# Editing a helical minibinder against SH2 domain-containing protein 1A

The starting design was a 78-residue minibinder that lay against SH2 domain-containing protein 1A, from jawed vertebrates, through two helices.

Target sequence: MEKVSVYHGNISREMGEKLLSDAGKDGSYLLRDSETMPGMYCLCVLHKNLVYTYRVHQTSTGSWTAEAAPGVTRRLFRKVQNLISAYEKPNQGIATHLQHPVERTVTKIV

Starting design: MSEEERREIERAIEAHAGELQDALNPLLFFMRRELEATGSPRERARIVRRYRRAAREEAEEYLQSLEEALAEIVRAHQ

Backbone model:
């Protein structure tokens, strides 16, 4: 997770929404921790000015998966980066495909 | 109850309500799209039942998580 540039760690739900709103582009996305479920992550995607959040976790076998629509088989990925790459393609079962990464940045000293 | 306990309870409720909303929004988005894609009343009824079941399961998961969080808060302030 620390090597994933869009992973913002333990930011609040409200901060995640602010970061996406500030980016403002449809398909802007980030990952953050769940505030309520230990070991759960939130893939947050901006679409038509709403934030859609998909839970992501690592299975007991070490694969990564995202929650899917009812009746859709969950996909398993070896690394979270593979999961992100898969959802960058259109029509993969989320509100819109991942288009604009909102990356965690290190600000240089002013 | 103490002011600290009250604030922790309120924060837990707010966090769980927000994350339940986050779990429900994708379900409603996809339900709407599936309903728009079918012309059959029977198929629409089946879609609604499937999404109702999914939404109920989400609500139960978050309520159980909230119950556990609140129990821990109450125990910590005894």
């Amino acid at each position: 997770m620390e090597k994933v540039s869009v992973y913002h760690g333990n930011i609040s739900r409200e901060m995640g929404e602010k970061l996406l709103s500030d980016a403002g582009k449809d398909g802007s996305y980030l990952l953050r921790d769940s505030e309520t479920m230990p070991g759960m992550y939130c893939l947050c995607v901006l679409h038509k000015n709403l934030v859609y959040t998909y839970r992501v976790h690592q299975t007991s076998t070490g694969s990564w998966t995202a929650e899917a629509a009812p009746g859709v088989t969950r996909r398993l990925f070896r690394k979270v980066q593979n999961l992100i790459s898969a959802y960058e393609k259109p029509n993969q079962g989320i509100a819109t495909h991942l288009q604009h990464p909102v990356e965690r940045t290190v600000t240089k000293i002013v | 109850m103490s002011e600290e306990e009250r604030r922790e309870i309120e924060r837990a409720i707010e966090a769980h309500a927000g994350e339940l909303q986050d779990a429900l929004n994708p379900l409603l988005f996809f339900m709407r799209r599936e309903l728009e894609a079918t012309g059959s009343p029977r198929e629409r009824a089946r879609i609604v039942r499937r999404y109702r079941r999914a939404a109920r399961e989400e609500a139960e998961e978050y309520l159980q998580s909230l119950e556990e969080a609140l129990a821990e808060i109450v125990r910590a302030h005894q």

Helix 1 supplied most of the contacts. Its Glu19 and Asp22 formed salt bridges with target Arg32, and Asp22 also paired with target Arg13. Farther along, binder Pro26, Phe29 and Phe30 rested on a surface made by target Tyr52, Tyr54, Ala69, Gly93 and Ala95. Helix 2 reached target Pro70, Arg55 and Met37.

All structures here were computed, so every effect on binding is a prediction rather than a measurement. Each variant was made from, and compared with, the best design up to that point, called the working design.

## p.Asp22Tyr

Predicted affinity fell with p.Asp22Tyr. In helix 1, aspartate had paired with target Arg13 and Arg32. Tyrosine instead lay against target Arg13 and Val51, hydrogen-bonded to Glu17 and made a backbone hydrogen bond with Thr53. These contacts apparently could not repay the loss of both salt bridges, along with binder Glu19's hydrogen bond to target Ser34.

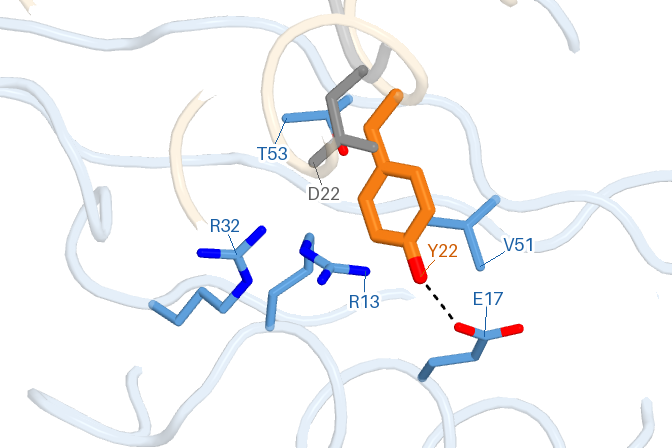
The p.Asp22Tyr site with target Arg13, Glu17, Arg32, Val51 and Thr53, showing the old side chain in gray, the new one in orange and target residues in blue. These views use one predicted model apiece and draw its polar contacts as dashes; the text counts only contacts that most of the models share.

## p.His16Phe

The model judged p.His16Phe far less likely to bind. Histidine, in helix 1, had rested against Thr36 in a target loop. The variant could not be placed reliably on the target, leaving no new contacts to inspect. A larger, nonpolar ring may suit this polar loop poorly, but one lost contact hardly explains so large an effect.

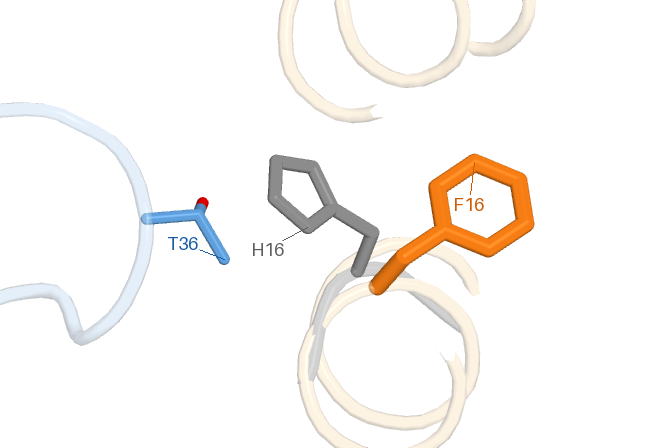
Binder p.His16Phe beside target Thr36.

## p.Glu19Tyr

The edit p.Glu19Tyr was predicted to weaken binding greatly. Besides its salt bridge with target Arg32, this helix 1 glutamate had hydrogen-bonded to Ser34, Thr36 and the backbone of Glu35. No dependable complex emerged with tyrosine, whose bulky, neutral ring probably could not replace a carboxylate accepting several hydrogen bonds at once.

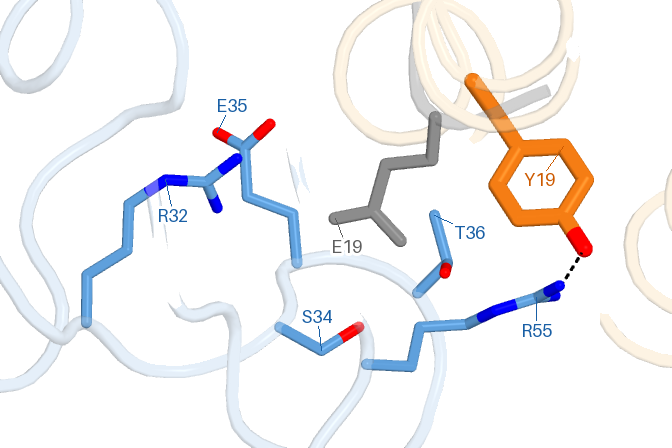
A close view of p.Glu19Tyr with target Arg32, Ser34, Glu35, Thr36 and Arg55.

## p.Arg11Glu/p.Glu19Asp

With p.Arg11Glu/p.Glu19Asp, both in helix 1, predicted affinity fell steeply. Binder Arg11 had made no consistent target contact, while Glu19 had held the target's Ser34–Thr36 loop. The variant's position on the target was uncertain. Aspartate keeps the charge but is one carbon shorter, so it may have fallen short of the loop, although the charge reversal at position 11 could also have contributed.

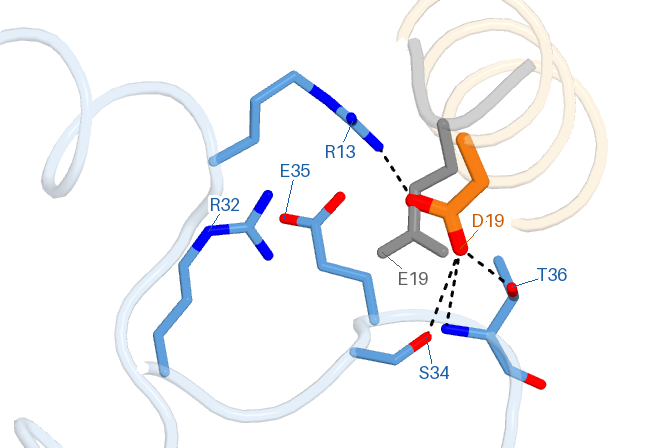
The p.Glu19Asp edit with target Arg13, Arg32, Ser34, Glu35 and Thr36.

## p.Glu19Leu/p.Glu58Met

The variant p.Glu19Leu/p.Glu58Met was far inferior by the score. It removed the carboxylate that bound the target's Ser34–Thr36 loop and another, in helix 2, that paired with target Arg55. No trustworthy arrangement of the complex was found. Neither nonpolar replacement can form a salt bridge, and the cost could not be divided between them.

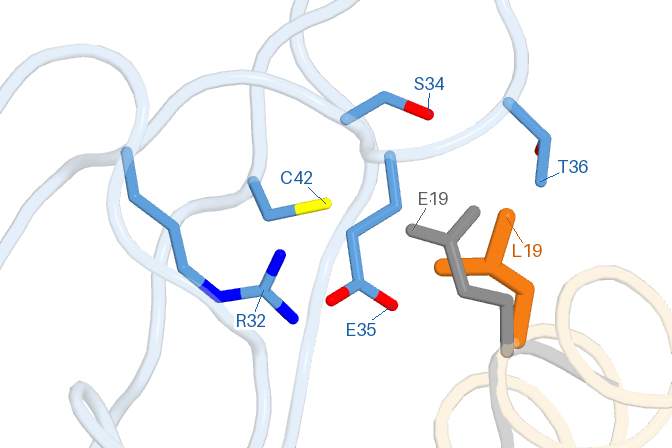
Binder p.Glu19Leu near target Arg32, Ser34, Glu35, Thr36 and Cys42.

## p.Phe30Leu

Predicted affinity was essentially unchanged by p.Phe30Leu. Phenylalanine, in helix 1, had touched target Ala69 and Gly93, whereas the smaller leucine reached only Ala69. The contact with Gly93 seemed to contribute little in this form. The edit was not kept.

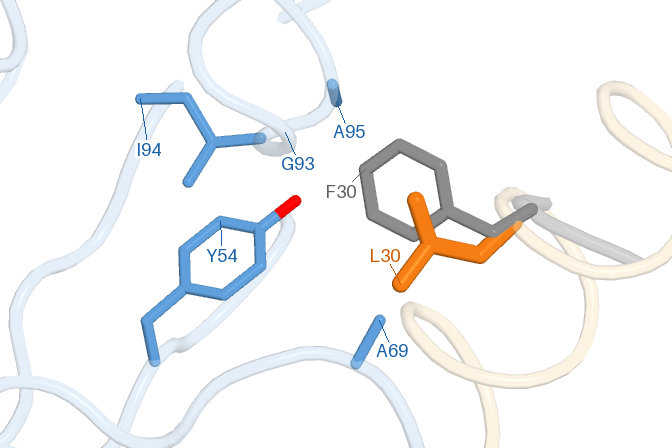
The p.Phe30Leu site with target Tyr54, Ala69, Gly93, Ile94 and Ala95.

## p.Arg50Ile

By the model, p.Arg50Ile was about as likely to bind as the working design. Arginine, in helix 2, had leaned on target Pro70 without forming a salt bridge. Isoleucine only grazed that proline, and binder Ala54 lost its contact there too, suggesting that this packing mattered little. The starting sequence remained the working design.

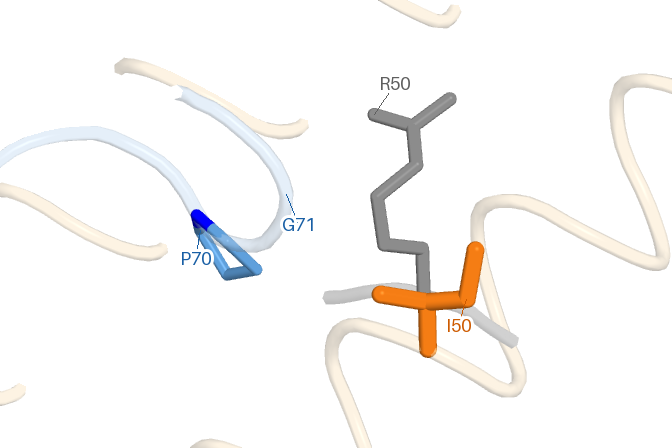
Binder p.Arg50Ile beside target Pro70 and Gly71.

## p.Phe29Leu

Predicted affinity rose with p.Phe29Leu. Both side chains packed from helix 1 against target Tyr52 and Ala95, so the visible differences lay elsewhere. Binder Arg33 gained a hydrogen bond to the backbone of target Ala95, and binder Tyr62 gained one to target Arg55, which lost its salt bridge with binder Glu61. The smaller leucine may have let the helices settle differently. This variant became the working design.

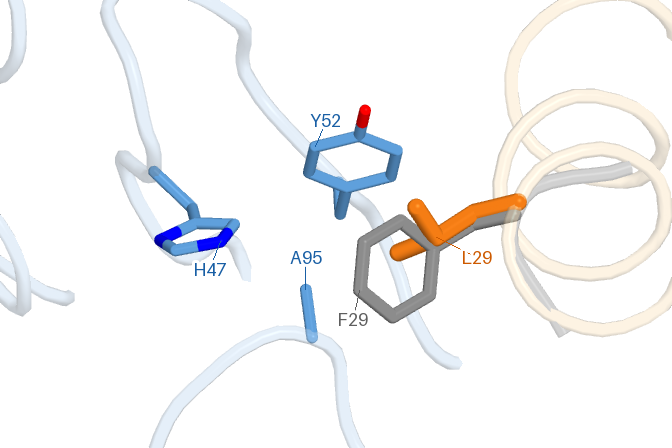
A close view of p.Phe29Leu with target His47, Tyr52 and Ala95.

## p.His16Ser/p.Gly18Asp

The helix 1 pair p.His16Ser/p.Gly18Asp was predicted to weaken binding. Serine scarcely reached target Thr36, where histidine had packed. Glycine's backbone had hydrogen-bonded to target Arg13; aspartate merely lay against that arginine and brought negative charge near target Glu14. Lost packing, the missing hydrogen bond or repulsion could each have outweighed the contacts gained elsewhere.

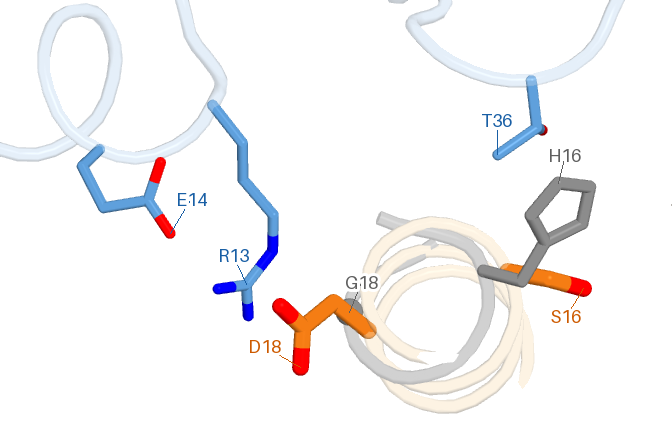
The p.His16Ser and p.Gly18Asp edits with target Arg13, Glu14 and Thr36.

## p.Ala15Val/p.Leu27Asn

By the score, p.Ala15Val/p.Leu27Asn was inferior. Both sites lay in helix 1. Valine packed against target Glu35, which alanine had only brushed, and asparagine kept leucine's contact with target Pro70. Binder Arg11 and Glu61 even gained salt bridges, though Asn25 lost contact with target Tyr52. The contacts gave no clear explanation; valine's low helix propensity or a polar amide against proline might have been responsible.

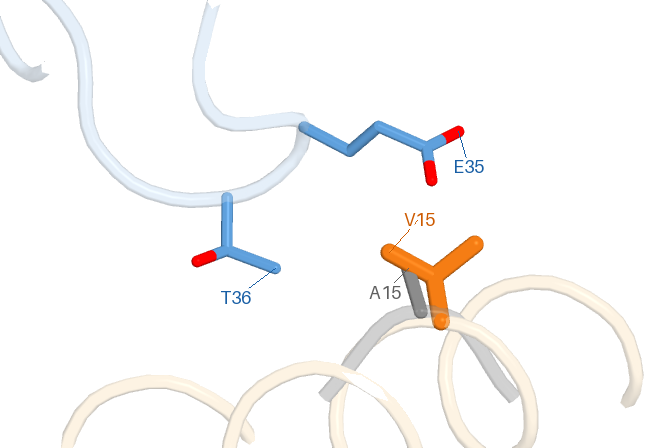
Binder p.Ala15Val beside target Glu35 and Thr36.

## p.Pro26Asn

The edit p.Pro26Asn was predicted to strengthen binding greatly. Proline, in helix 1, had simply rested on target Tyr54. Asparagine kept that contact and added hydrogen bonds to target Glu67 and the backbone of Thr53. Binder Phe30 also reached target Ala68, and binder Arg33 bonded to the backbone of target Gly93.

An amide can both donate and accept hydrogen bonds, which probably suited this exposed strand, and removing proline may have eased strain in the helix. The gain came even though binder Glu19 lost its salt bridge with target Arg32. The working design now carried Asn26 and Leu29.

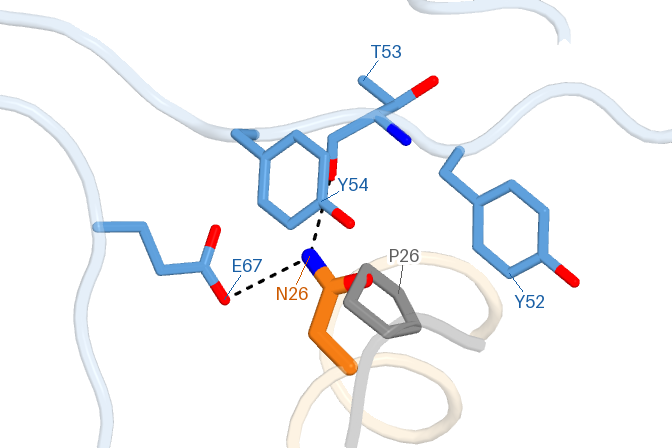
The p.Pro26Asn site with target Tyr52, Thr53, Tyr54 and Glu67.

## p.Tyr62Gln

The model found p.Tyr62Gln less likely to bind. From helix 2, tyrosine had packed against target Met37 and hydrogen-bonded to Arg55. Glutamine made only glancing contact with target Thr36 and Met37, and binder Asn26 lost its hydrogen bond to target Glu67. The ring's broad face and the reach of its hydroxyl both appeared useful.

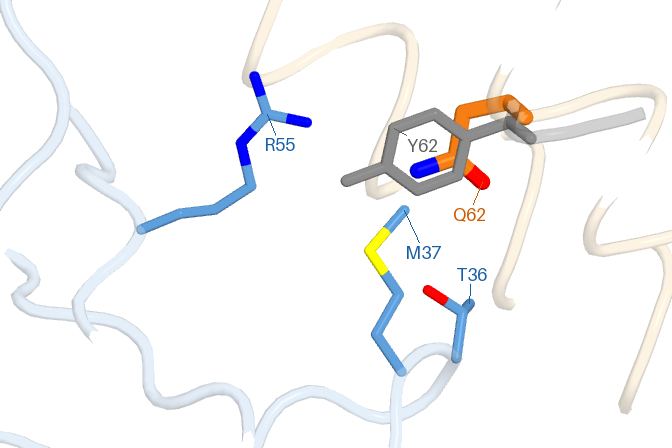
Binder p.Tyr62Gln with target Thr36, Met37 and Arg55.

## p.Glu19Arg

Predicted affinity fell sharply with p.Glu19Arg. Glutamate had still been hydrogen-bonded to the target's Ser34–Thr36 loop, despite the like charge of Glu35 nearby. With arginine, the model reached no reliable placement. A long, positive hydrogen-bond donor was probably a poor match for this site beside target Arg32. As with the earlier replacements, the site seemed to need an acceptor of glutamate's length.

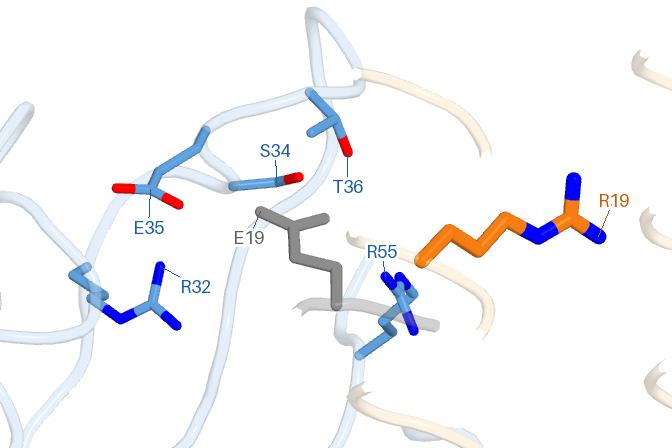
A close view of p.Glu19Arg with target Arg32, Ser34, Glu35, Thr36 and Arg55.

## p.Asn26Glu/p.Ala54Arg

The combination p.Asn26Glu/p.Ala54Arg proved inferior by the score. Glutamate stayed on target Tyr54 and paired with Arg55, but lacked asparagine's hydrogen bonds to Thr53 and Glu67. In helix 2, arginine packed more fully on target Pro70 than alanine had, while placing positive charge near target Arg55. Either the lost hydrogen bonds or this repulsion could account for the result.

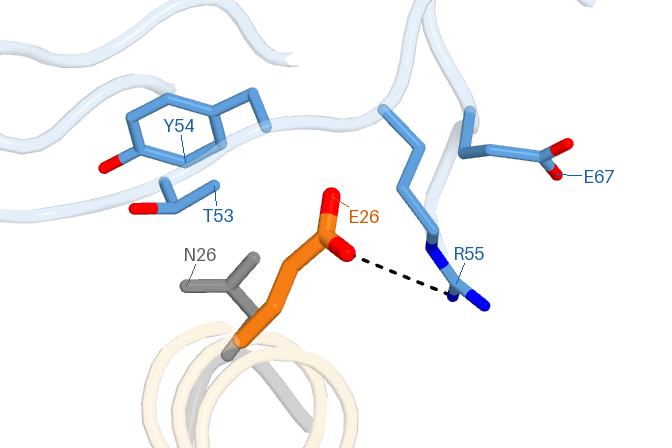
The p.Asn26Glu edit with target Thr53, Tyr54, Arg55 and Glu67.

## p.Phe30Trp/p.Glu61Leu

With p.Phe30Trp/p.Glu61Leu, the design was more likely to bind, by the model. Phenylalanine had touched target Ala68 and Ala69. Tryptophan extended this to Tyr54 and Glu67 and hydrogen-bonded to the backbone of Gly93, while binder Asn26 lost its packing against Glu67. In helix 2, leucine replaced glutamate against target Met37.

Indole offers a wider face and a hydrogen-bond donor, and leucine is a natural partner for methionine, so either edit could have helped. Both joined the working design.

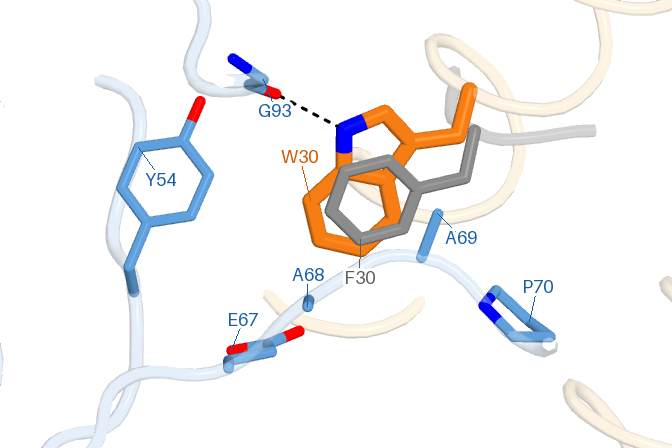
Binder p.Phe30Trp with target Tyr54, Glu67, Ala68, Ala69, Pro70 and Gly93.

## p.Ala23Lys

The edit p.Ala23Lys was predicted to weaken binding. Alanine, in helix 1, had made only faint contact with target Arg55 and Glu67. Lysine packed against both and formed a salt bridge with Glu67, but its charge also lay near Arg55. Repulsion, or the cost of burying a charge, may have outweighed the new pair.

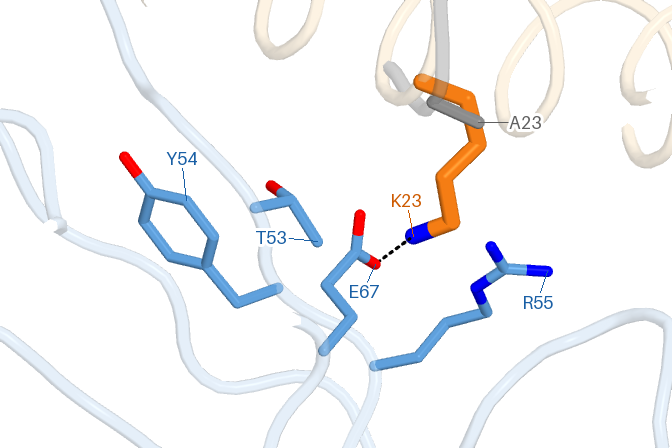
The p.Ala23Lys site with target Thr53, Tyr54, Arg55 and Glu67.

## p.Gln21Glu/p.Leu29Phe

Predicted affinity held about level with p.Gln21Glu/p.Leu29Phe, both in helix 1. Glutamate formed a salt bridge with target Arg13, which glutamine had hardly reached, and phenylalanine touched target Tyr52 and Ala95 just as leucine had. The new bridge may have offset the reversal of an earlier gain, or both edits may have mattered little in this background. Neither was kept.

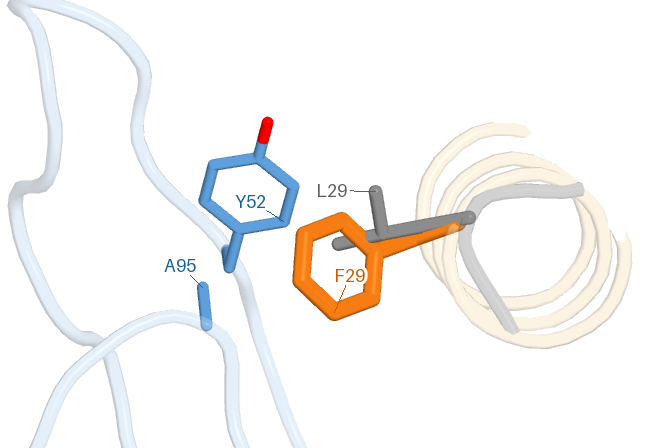
Binder p.Leu29Phe beside target Tyr52 and Ala95.

## The final design

The best design overall was p.Pro26Asn/p.Phe29Leu/p.Phe30Trp/p.Glu61Leu. It was far superior to the start by the score, and its interface was modeled with confidence.

Final design: MSEEERREIERAIEAHAGELQDALNNLLLWMRRELEATGSPRERARIVRRYRRAAREEAELYLQSLEEALAEIVRAHQ

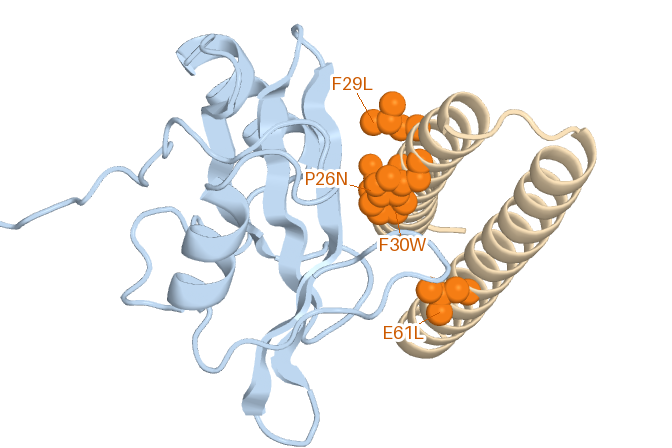
The whole final complex, with the target in pale blue, the binder in pale orange and the side chains that differ from the start as orange spheres.

## What this target wants from a binder

At the polar end of the interface, the predictions favored binder Glu19, hydrogen-bonded to the target's Ser34–Thr36 loop, and an acidic residue at position 22 facing target Arg13. Every variant that replaced Glu19 fared far worse. Binder His16, beside target Thr36, was also best left alone.

In the middle, they favored a small, neutral amide at binder position 26, bonding to the backbone of target Thr53 and to Glu67. Beyond it, the preferred packing came from binder Leu29 against target Tyr52 and Ala95, and Tyr62 against target Met37 and Arg55. Binder Trp30, spanning target Tyr54 and the Glu67–Ala69 loop, and Leu61, against target Met37, were favored as a pair. Position 50 tolerated losing most of its contact with target Pro70.

The predictions argued against substituting aromatic side chains at binder positions 16, 19 and 22, against trading Tyr62 for a smaller polar residue, and against positive charge close to target Arg32 or Arg55. A new salt bridge was no guarantee of improvement: the favored side chains suited both their partner and the target residues around it.